# Fitting an antibody to a TonB-dependent receptor plug domain

An arginine on a target helix, within reach of both antibody chains, was this site's most distinctive residue. The target was a TonB-dependent receptor plug domain-containing protein from a Gemmatimonadota bacterium, and the binder was an antibody Fv.

Target sequence: MLTRAHSHLLVAAVLLATGCASSGESGPRRSRDVITSEELMEVPHSTVFDAVRALRPRWLQPRNMGSLRSQVQQTPRVYVDGQFRGDLVELSRYAPNEVEEIRYMNASDATTRFGTNHVAGAIIVTTRRR

Starting Fv: VH: EVQLLESGGGLVQPGGSLRLSCAASGFTFSESAMSWVRQAPGKGLEWVSAILVSGDRTYYADSVKGRFTISRDNSKNTLYLQMNSLRAEDTAVYYCVKETYWVINLNLVFYLSWGRGTTVTVSS VL: QSVLTQPPSVSEAPGQRVTIACSGSSSNIGRRYVSWYQQLPGKAPTLLIYYNNKRASGVSDRFSGSKSGTSASLAISGLQSEDEADYYCAAYDIGKNGWVFGGGTKVTVL

This is the structural model for those sequences.
């Protein structure tokens, strides 16, 4: 065990983390399409919506913001344990500690899985079994 | 334009029942969460109940739990409120309400659109 | 008993400014956005302000809203007789899974 080697690794890791924060690819590869229960436990939030906003803000972006701003936004459709639950508001009705996984499904995959009207994709919530 | 038209109000004795209806048009009813809000004479607004898009998720104010049942028929664009075991305190104008939301700067922003209301009077 | 607290009434002369306070908690105004509704005598409420400070379509710029912490405010400048109404603040409450309202404020033009 070498204290100098450990110190250099810590300094290098800190410098790389600060210098490479823009890359967003640190440590074990994190899927941009999945939030795990481990990630949810890292940041205390009162609702799943707040957690998604903090961890995967791009999932919440309206898809047609540059082409349409009348009365309708294109946002992901929300599913919980395989059941359609509605719009993004449903994410505000779940606490992060009730959730095992949150998955984003792009428009193509969501259309294949669930059918039409998924132009902004889908957000799939899997709750814990207990 | 959102249009919400309530019906089914009337005079009923305490302990009685009444069913309210709300005909909806001007938006995609099957994709909107809906609520009932009531206003007792000379009083403020009180949220009563909400129903989500699928119809199997419902929420109630404590004052009406176990007595009122919200439901929807998406094929008829109609929202319902079944009111049982009515009390004098349930006397109010009942408004059908549509929730509208927007994502603005990654925030859920909500507001309500209101029907004209239907009057329920519970009196001996 | 309203969950949000508003003064029961405010009044001022024509052309003046009134403000209406709305006090809530961290489970509603603190974590969600405020909307304001105007209720003219004998009519249903209509939207004035949403997202704390955005005016609904067709609403005069004499109406403005703000939020700070767990409190919100509606202001009416250039007060006119047609502004005589009840005004309600509202927010979604995450603890109740539902909407909460203020008790309403009657605005009187003297």
């Amino acid at each position: 065990m070498l204290t100098r080697a450990h110190s250099h690794l810590l300094v290098a890791a800190v410098l790389l983390a600060t210098g490479c924060a823009s890359s967003g690819e640190s440590g074990p590869r994190r899927s941009r399409d999945v939030i795990t229960s481990e990630e949810l436990m890292e940041v205390p939030h009162s609702t799943v919506f707040d957690a998604v906003r903090a961890l995967r803000p791009r999932w919440l972006q309206p898809r047609n913001m540059g082409s349409l701003r009348s009365q309708v936004q294109q946002t992901p459709r929300v599913y919980v344990d395989g059941q359609f639950r509605g719009d993004l508001v449903e994410l505000s009705r779940y606490a992060p500690n009730e959730v095992e996984e949150i998955r984003y499904m792009n428009a193509s995959d969501a259309t294949t899985r669930f059918g039409t009207n998924h132009v902004a994709g889908a957000i799939i919530v899997t709750t814990r079994r207990r | 334009e959102v249009q919400l038209l309530e019906s089914g109000g009337g005079l009923v004795q305490p302990g009685g029942s009444l069913r309210l209806s709300c005909a909806a048009s001007g938006f995609t009813f099957s994709e909107s969460a809906m609520s009932w809000v009531r206003q007792a004479p000379g009083k403020g607004l009180e949220w009563v109940s909400a129903i989500l898009v699928s119809g199997d998720r419902t929420y109630y104010a404590d004052s009406v739990k176990g007595r009122f049942t919200i439901s929807r028929d998406n094929s008829k664009n109609t929202l319902y409120l079944q009111m049982n075991s009515l009390r004098a305190e349930d006397t109010a104008v009942y408004y059908c309400v549509k929730e509208t939301y927007w994502v603005i700067n990654l925030n859920l922003v909500f507001y309500l659109s209101w029907g004209r209301g239907t009057t329920v009077t519970v009196s001996s | 008993q309203s969950v949000l607290t508003q003064p029961p009434s405010v009044s001022e002369a024509p052309g003046q400014r009134v403000t209406i306070a709305c006090s809530g908690s961290s489970s509603n105004i603190g974590r969600r956005y405020v909307s304001w509704y105007q209720q003219l005598p004998g009519k249903a409420p209509t939207l004035l302000i949403y997202y704390n400070n955005k005016r609904a379509s067709g609403v005069s710029d004499r109406f403005s809203g703000s939020k700070s912490g767990t409190s919100a405010s509606l202001a009416i400048s250039g007060l006119q007789s047609e502004d005589e109404a009840d005004y309600y603040c509202a927010a979604y409450d995450i603890g109740k899974n539902g909407w909460v309202f203020g008790g309403g404020t009657k605005v009187t033009v003297l």

All structures and outcomes were computed, and none was confirmed experimentally. H: and L: mark the binder's heavy and light chains, numbered sequentially, and target residues have no prefix. Each round modified the template, meaning the best design so far.

## CDR-H3 and the target helix

Round 1 swapped H:tyrosine 59 to leucine and H:tyrosine 101 to isoleucine. H:Tyr59 had grazed Arg93, while H:Tyr101 had hydrogen-bonded to Thr75 and Asp87. The pair was flagged as probably indistinguishable from the template in predicted binding and was dropped. H:Leu59 still grazed Arg93, and H:Ile101 leaned on Val89, perhaps offsetting the lost hydrogen bonds with nonpolar contact.

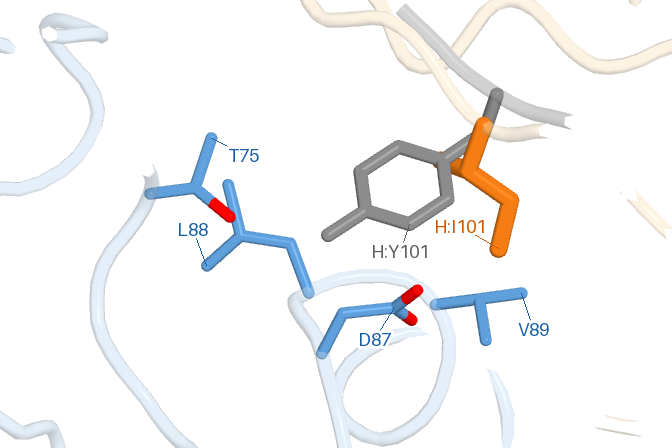
H:tyrosine 101 to isoleucine near Thr75, Asp87, Leu88 and Val89, with the old side chain gray, the new one orange and target residues blue. Only one of the repeated predictions is pictured each time, with dashes for its possible hydrogen bonds; the description keeps to bonds found in a majority of the models.

Round 2 swapped H:phenylalanine 110 to tryptophan and L:asparagine 97 to lysine. The phenylalanine had rested on Val89, and the asparagine had brushed Arg93. These swaps appeared to improve predicted binding and entered the template. H:Trp110 spanned Val89, Ser92 and Arg93, while L:Lys97 hydrogen-bonded to the Arg93 backbone and formed a salt bridge with Glu98. Either the broader ring or the charge pair could have helped.

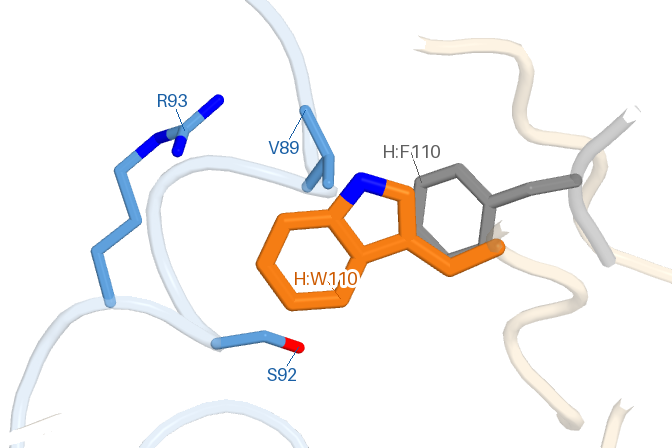
H:phenylalanine 110 to tryptophan beside Val89, Ser92 and Arg93.

## CDR-L1 beside Ser92

Round 3 swapped L:arginine 32 to asparagine. The arginine had lain against Thr47 and Ser92, hydrogen-bonding to the latter's backbone. Relative to the template, modelled binding improved greatly, and the swap was kept. L:Asn32 preserved the backbone bond and neighbouring L:Arg31 reached Ala95, although L:Tyr92 lost its hydrogen bond to Arg93. A compact, neutral amide plausibly made the same bond with less crowding and less positive charge near Arg93.

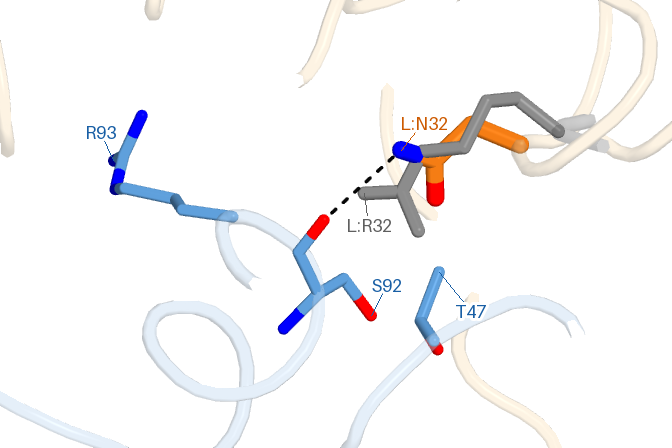
L:arginine 32 to asparagine with Thr47, Ser92 and Arg93.

## The strand around Arg85 and the binder's aromatics

Round 4 combined H:valine 53 to alanine, H:tyrosine 101 to phenylalanine, L:tyrosine 33 to phenylalanine and L:tyrosine 92 to histidine. H:Val53 had skimmed Phe84, Arg85 and Gly86. H:Tyr101 and L:Tyr33 had hydrogen-bonded to Asp87 and Asp50 respectively, and L:Tyr92 had rested against Arg93. The set was flagged as probably far looser in the prediction and was discarded. The binder could not be placed reliably, so no new contacts could explain the loss or single out a swap.

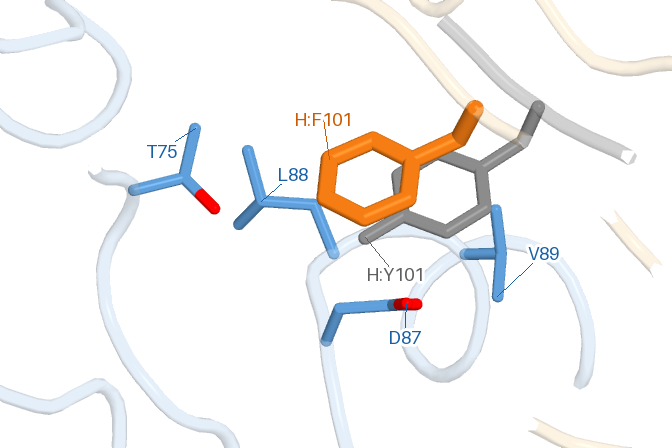
H:tyrosine 101 to phenylalanine near Thr75, Asp87, Leu88 and Val89.

Round 5 swapped H:arginine 57 to serine, removing a positive side chain that had lain against the similarly charged Arg85. This appeared to have little effect on predicted binding, so the template stood. H:Ser57 hydrogen-bonded to Arg85, but H:Asp56 lost its salt bridge there, possibly cancelling any relief from repulsion.

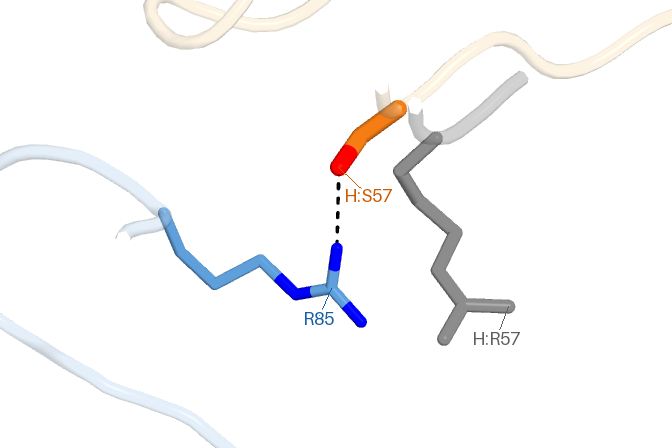
H:arginine 57 to serine beside Arg85.

## Both CDR3 loops around Arg93

Round 6 swapped H:tryptophan 110 to tyrosine and L:lysine 97 to asparagine. The tryptophan had covered Val89, Ser92 and Arg93, and the lysine had held Glu98 and the Arg93 backbone. Against the template, computed binding deteriorated sharply, and neither swap was kept. H:Tyr110 reached only Val89, L:Asn97 made no lasting contact, and L:Asn32 lost its bond to Ser92. Reduced coverage of the helix was a likely cause.

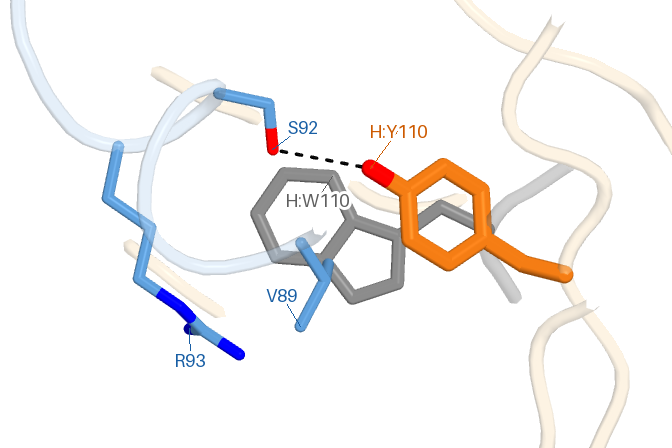
H:tryptophan 110 to tyrosine with Val89, Ser92 and Arg93.

Round 7 swapped L:tyrosine 92 to serine and L:isoleucine 94 to glutamate. Both original residues had touched Arg93, with the isoleucine extending to Tyr94 and Ala95. The prediction flagged the pair as probably much looser, and the template stayed. Neither replacement held a contact, the binder shifted, and H:Tyr101 left Asp87. The ring and branched hydrocarbon may have braced the pose in a way the polar replacements could not.

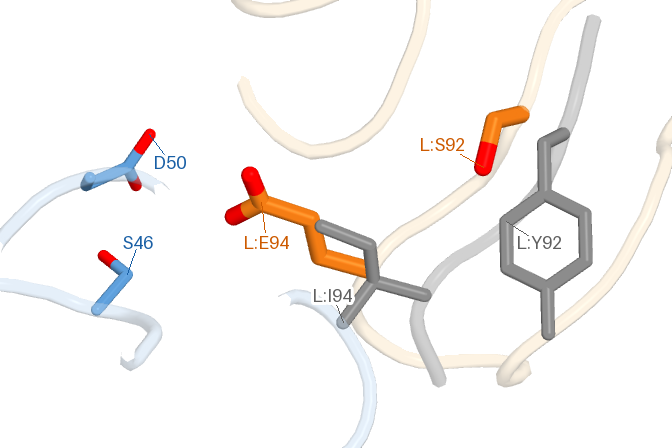
L:isoleucine 94 to glutamate and L:tyrosine 92 to serine with Ser46 and Asp50, the old binder overlaid on the new pose.

## The rim of the site and Asp87

Round 8 swapped L:glycine 30 to asparagine, at a position that had just brushed Ser46. It appeared to leave modelled binding about the same and was dropped. L:Asn30 also only brushed Ser46, suggesting that the amide had found no partner.

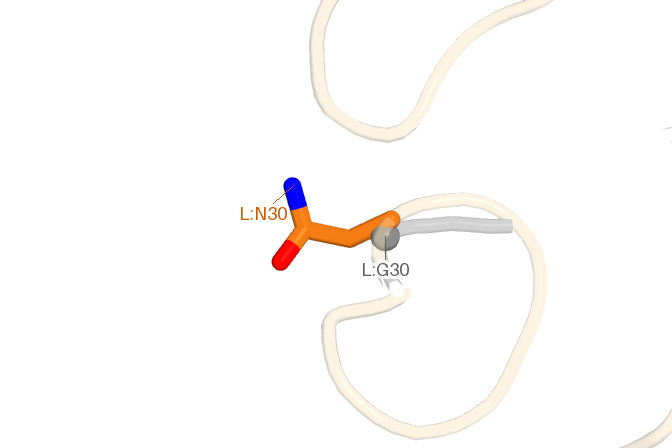
L:glycine 30 to asparagine, with no target residue close enough to draw.

Round 9 swapped H:serine 54 to phenylalanine and H:aspartate 56 to asparagine. The serine had grazed Phe84 and Arg85, and the aspartate had formed a salt bridge with Arg85. Predicted binding persisted essentially unchanged, as did the template. H:Phe54 met Phe84 while H:Asn56 disengaged, so an aromatic contact may have compensated for the lost charge pair.

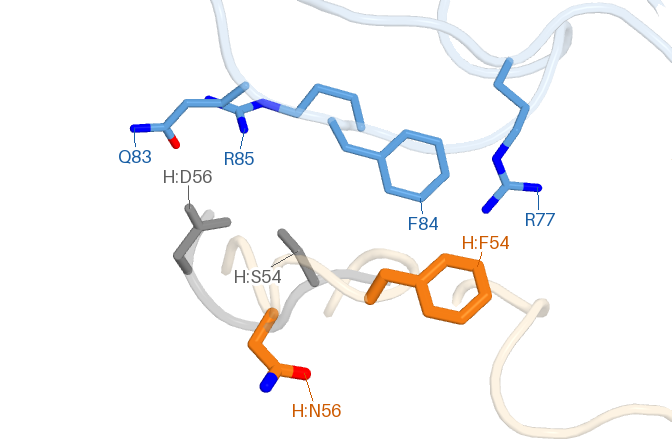
H:serine 54 to phenylalanine and H:aspartate 56 to asparagine near Arg77, Gln83, Phe84 and Arg85.

Round 10 swapped H:tyrosine 101 to lysine. The tyrosine had lain across Asp87 and Val89, hydrogen-bonding to the aspartate. The swap was flagged as probably looser in the prediction and was rejected. H:Lys101 touched both residues and even formed a salt bridge with Asp87. Since isoleucine had been tolerated in round 1, the cost may have come from stripping water off a charge beside nonpolar Val89.

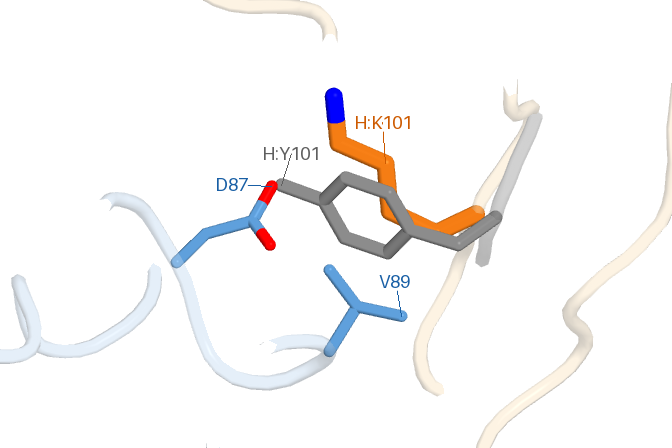
H:tyrosine 101 to lysine with Asp87 and Val89.

Round 11 swapped H:glutamate 31 to serine and L:glycine 30 to arginine. The originals had made glancing contact with Asp87 and Ser46 respectively. The pair appeared to make no real difference to computed binding and was left out. H:Ser31 had no stable partner, while L:Arg30 and L:Arg31 met His45, perhaps too peripherally to matter.

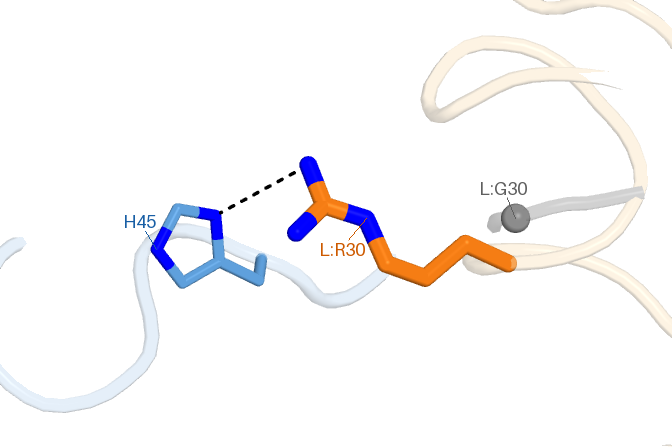
L:glycine 30 to arginine beside His45.

## Across the face, from Phe49 to Glu98

Round 12 combined H:asparagine 107 to tyrosine, H:leucine 108 to glutamine, L:glycine 30 to serine and L:isoleucine 94 to serine. H:Asn107 had hydrogen-bonded to Arg53, and H:Leu108 had sat against Phe49 and Val89. L:Gly30 had skimmed Ser46, and L:Ile94 had covered Arg93 through Ala95. Relative to the template, predicted binding deteriorated greatly, and the set was discarded.

H:Tyr107 lost Arg53, H:Gln108 kept Phe49 but traded Val89 for a hydrogen bond to Ser92, and both serines scarcely reached the target. H:Tyr101 and L:Asn32 also lost their hydrogen bonds. Reduced hydrophobic contact probably contributed, though no swap was isolated.

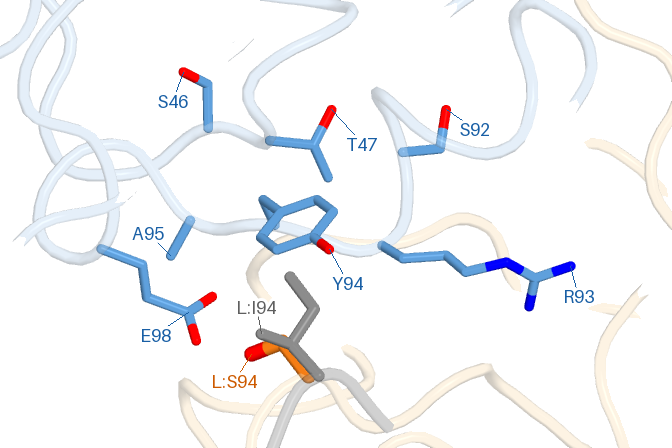
L:isoleucine 94 to serine near Ser92, Arg93, Tyr94 and Ala95.

Round 13 swapped H:valine 53 to isoleucine, where valine had lightly touched Phe84, Arg85 and Gly86. Its predicted binding was flagged as probably indistinguishable from the template's, so valine stayed. H:Ile53 sat more snugly against Phe84 and Gly86, suggesting that extra contact with this strand was worth little.

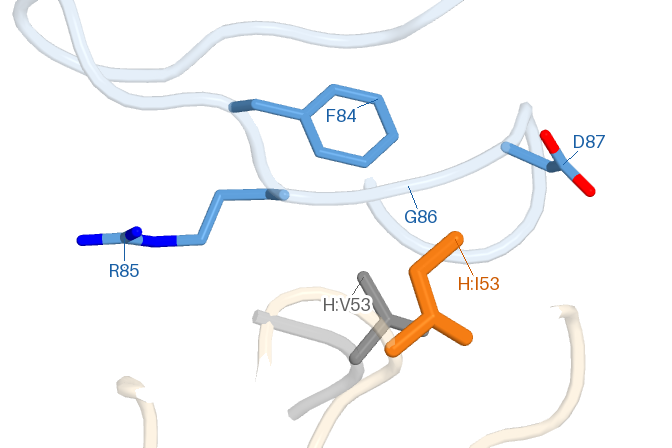
H:valine 53 to isoleucine with Phe84, Arg85, Gly86 and Asp87.

Round 14 swapped L:lysine 97 to glutamate, reversing the charge of a residue bonded to Glu98 and the Arg93 backbone. This appeared to have no appreciable effect on modelled binding, and lysine was retained. L:Glu97 lost both interactions. They therefore seemed dispensable, pointing to H:Trp110 as the likelier factor in rounds 2 and 6.

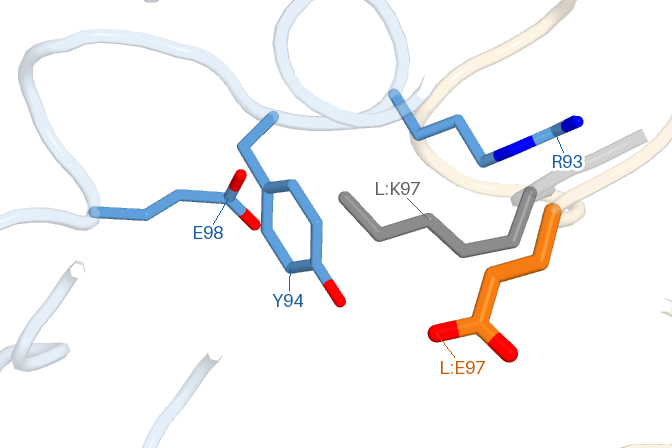
L:lysine 97 to glutamate near Arg93, Tyr94 and Glu98.

Round 15 combined H:serine 32 to tyrosine, H:asparagine 107 to arginine, L:tyrosine 33 to histidine and L:isoleucine 94 to valine. H:Ser32 had lacked a stable contact, H:Asn107 and L:Tyr33 had hydrogen-bonded to Arg53 and Asp50 respectively, and L:Ile94 had spanned Arg93 through Ala95. Compared with the template, predicted binding improved, and all four swaps were kept.

H:Tyr32 and L:His33 made no lasting contact, and H:Arg107 only grazed Phe49 and Arg53. L:Val94 retained Arg93 and Tyr94, and L:Lys97 now also touched Tyr94. These contacts did not explain the gain.

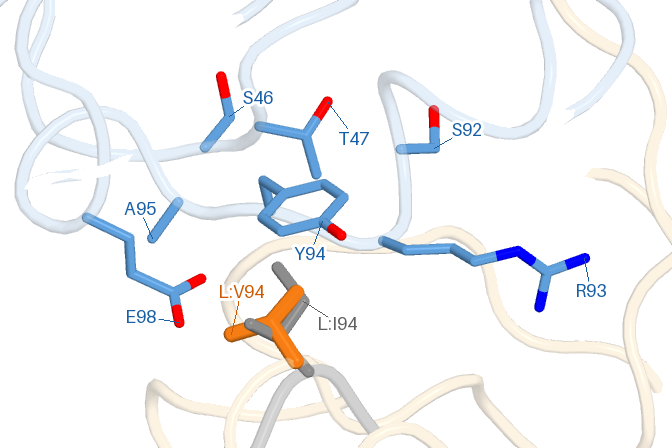
L:isoleucine 94 to valine near Ser92, Arg93, Tyr94 and Ala95.

## The whole interface

The best design carried the swaps from rounds 2, 3 and 15, and was predicted to bind far better than the start.

Final Fv: VH: EVQLLESGGGLVQPGGSLRLSCAASGFTFSEYAMSWVRQAPGKGLEWVSAILVSGDRTYYADSVKGRFTISRDNSKNTLYLQMNSLRAEDTAVYYCVKETYWVINLRLVWYLSWGRGTTVTVSS VL: QSVLTQPPSVSEAPGQRVTIACSGSSSNIGRNHVSWYQQLPGKAPTLLIYYNNKRASGVSDRFSGSKSGTSASLAISGLQSEDEADYYCAAYDVGKKGWVFGGGTKVTVL

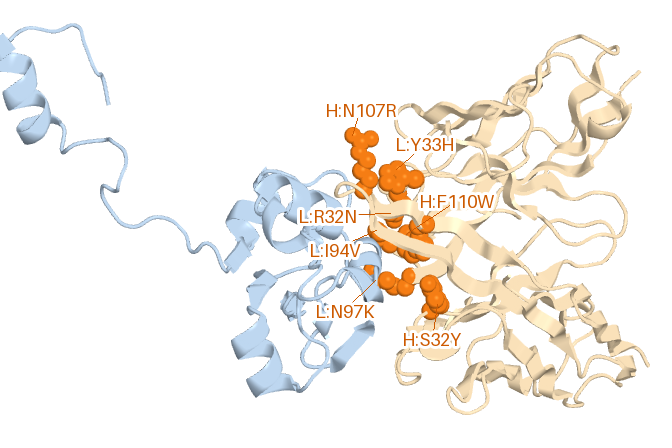
The final complex, with the target pale blue, the binder pale orange and side chains that differ from the start as orange spheres.

The predictions favored broad coverage of the target from Val89 to Tyr94. The clearest preference was compact, neutral L:Asn32 at the Ser92 backbone. Combined swaps also supported a large aromatic in H:Trp110 and, around Arg93, the ring of L:Tyr92 with a branched hydrophobic residue at L:94. H:Val103, H:Leu106 and H:Leu108 supplied nonpolar contact with Phe49, Leu60, Leu88 and Val89, though none was tested alone.

The predictions disfavored lysine at H:101, where an uncharged side chain with nonpolar bulk seemed to suit, and combinations that shrank H:110 or L:92 or made H:108 or L:94 polar. Extra contact with His45 or Phe84 brought no clear computed benefit, and the salt bridge to Glu98 looked optional.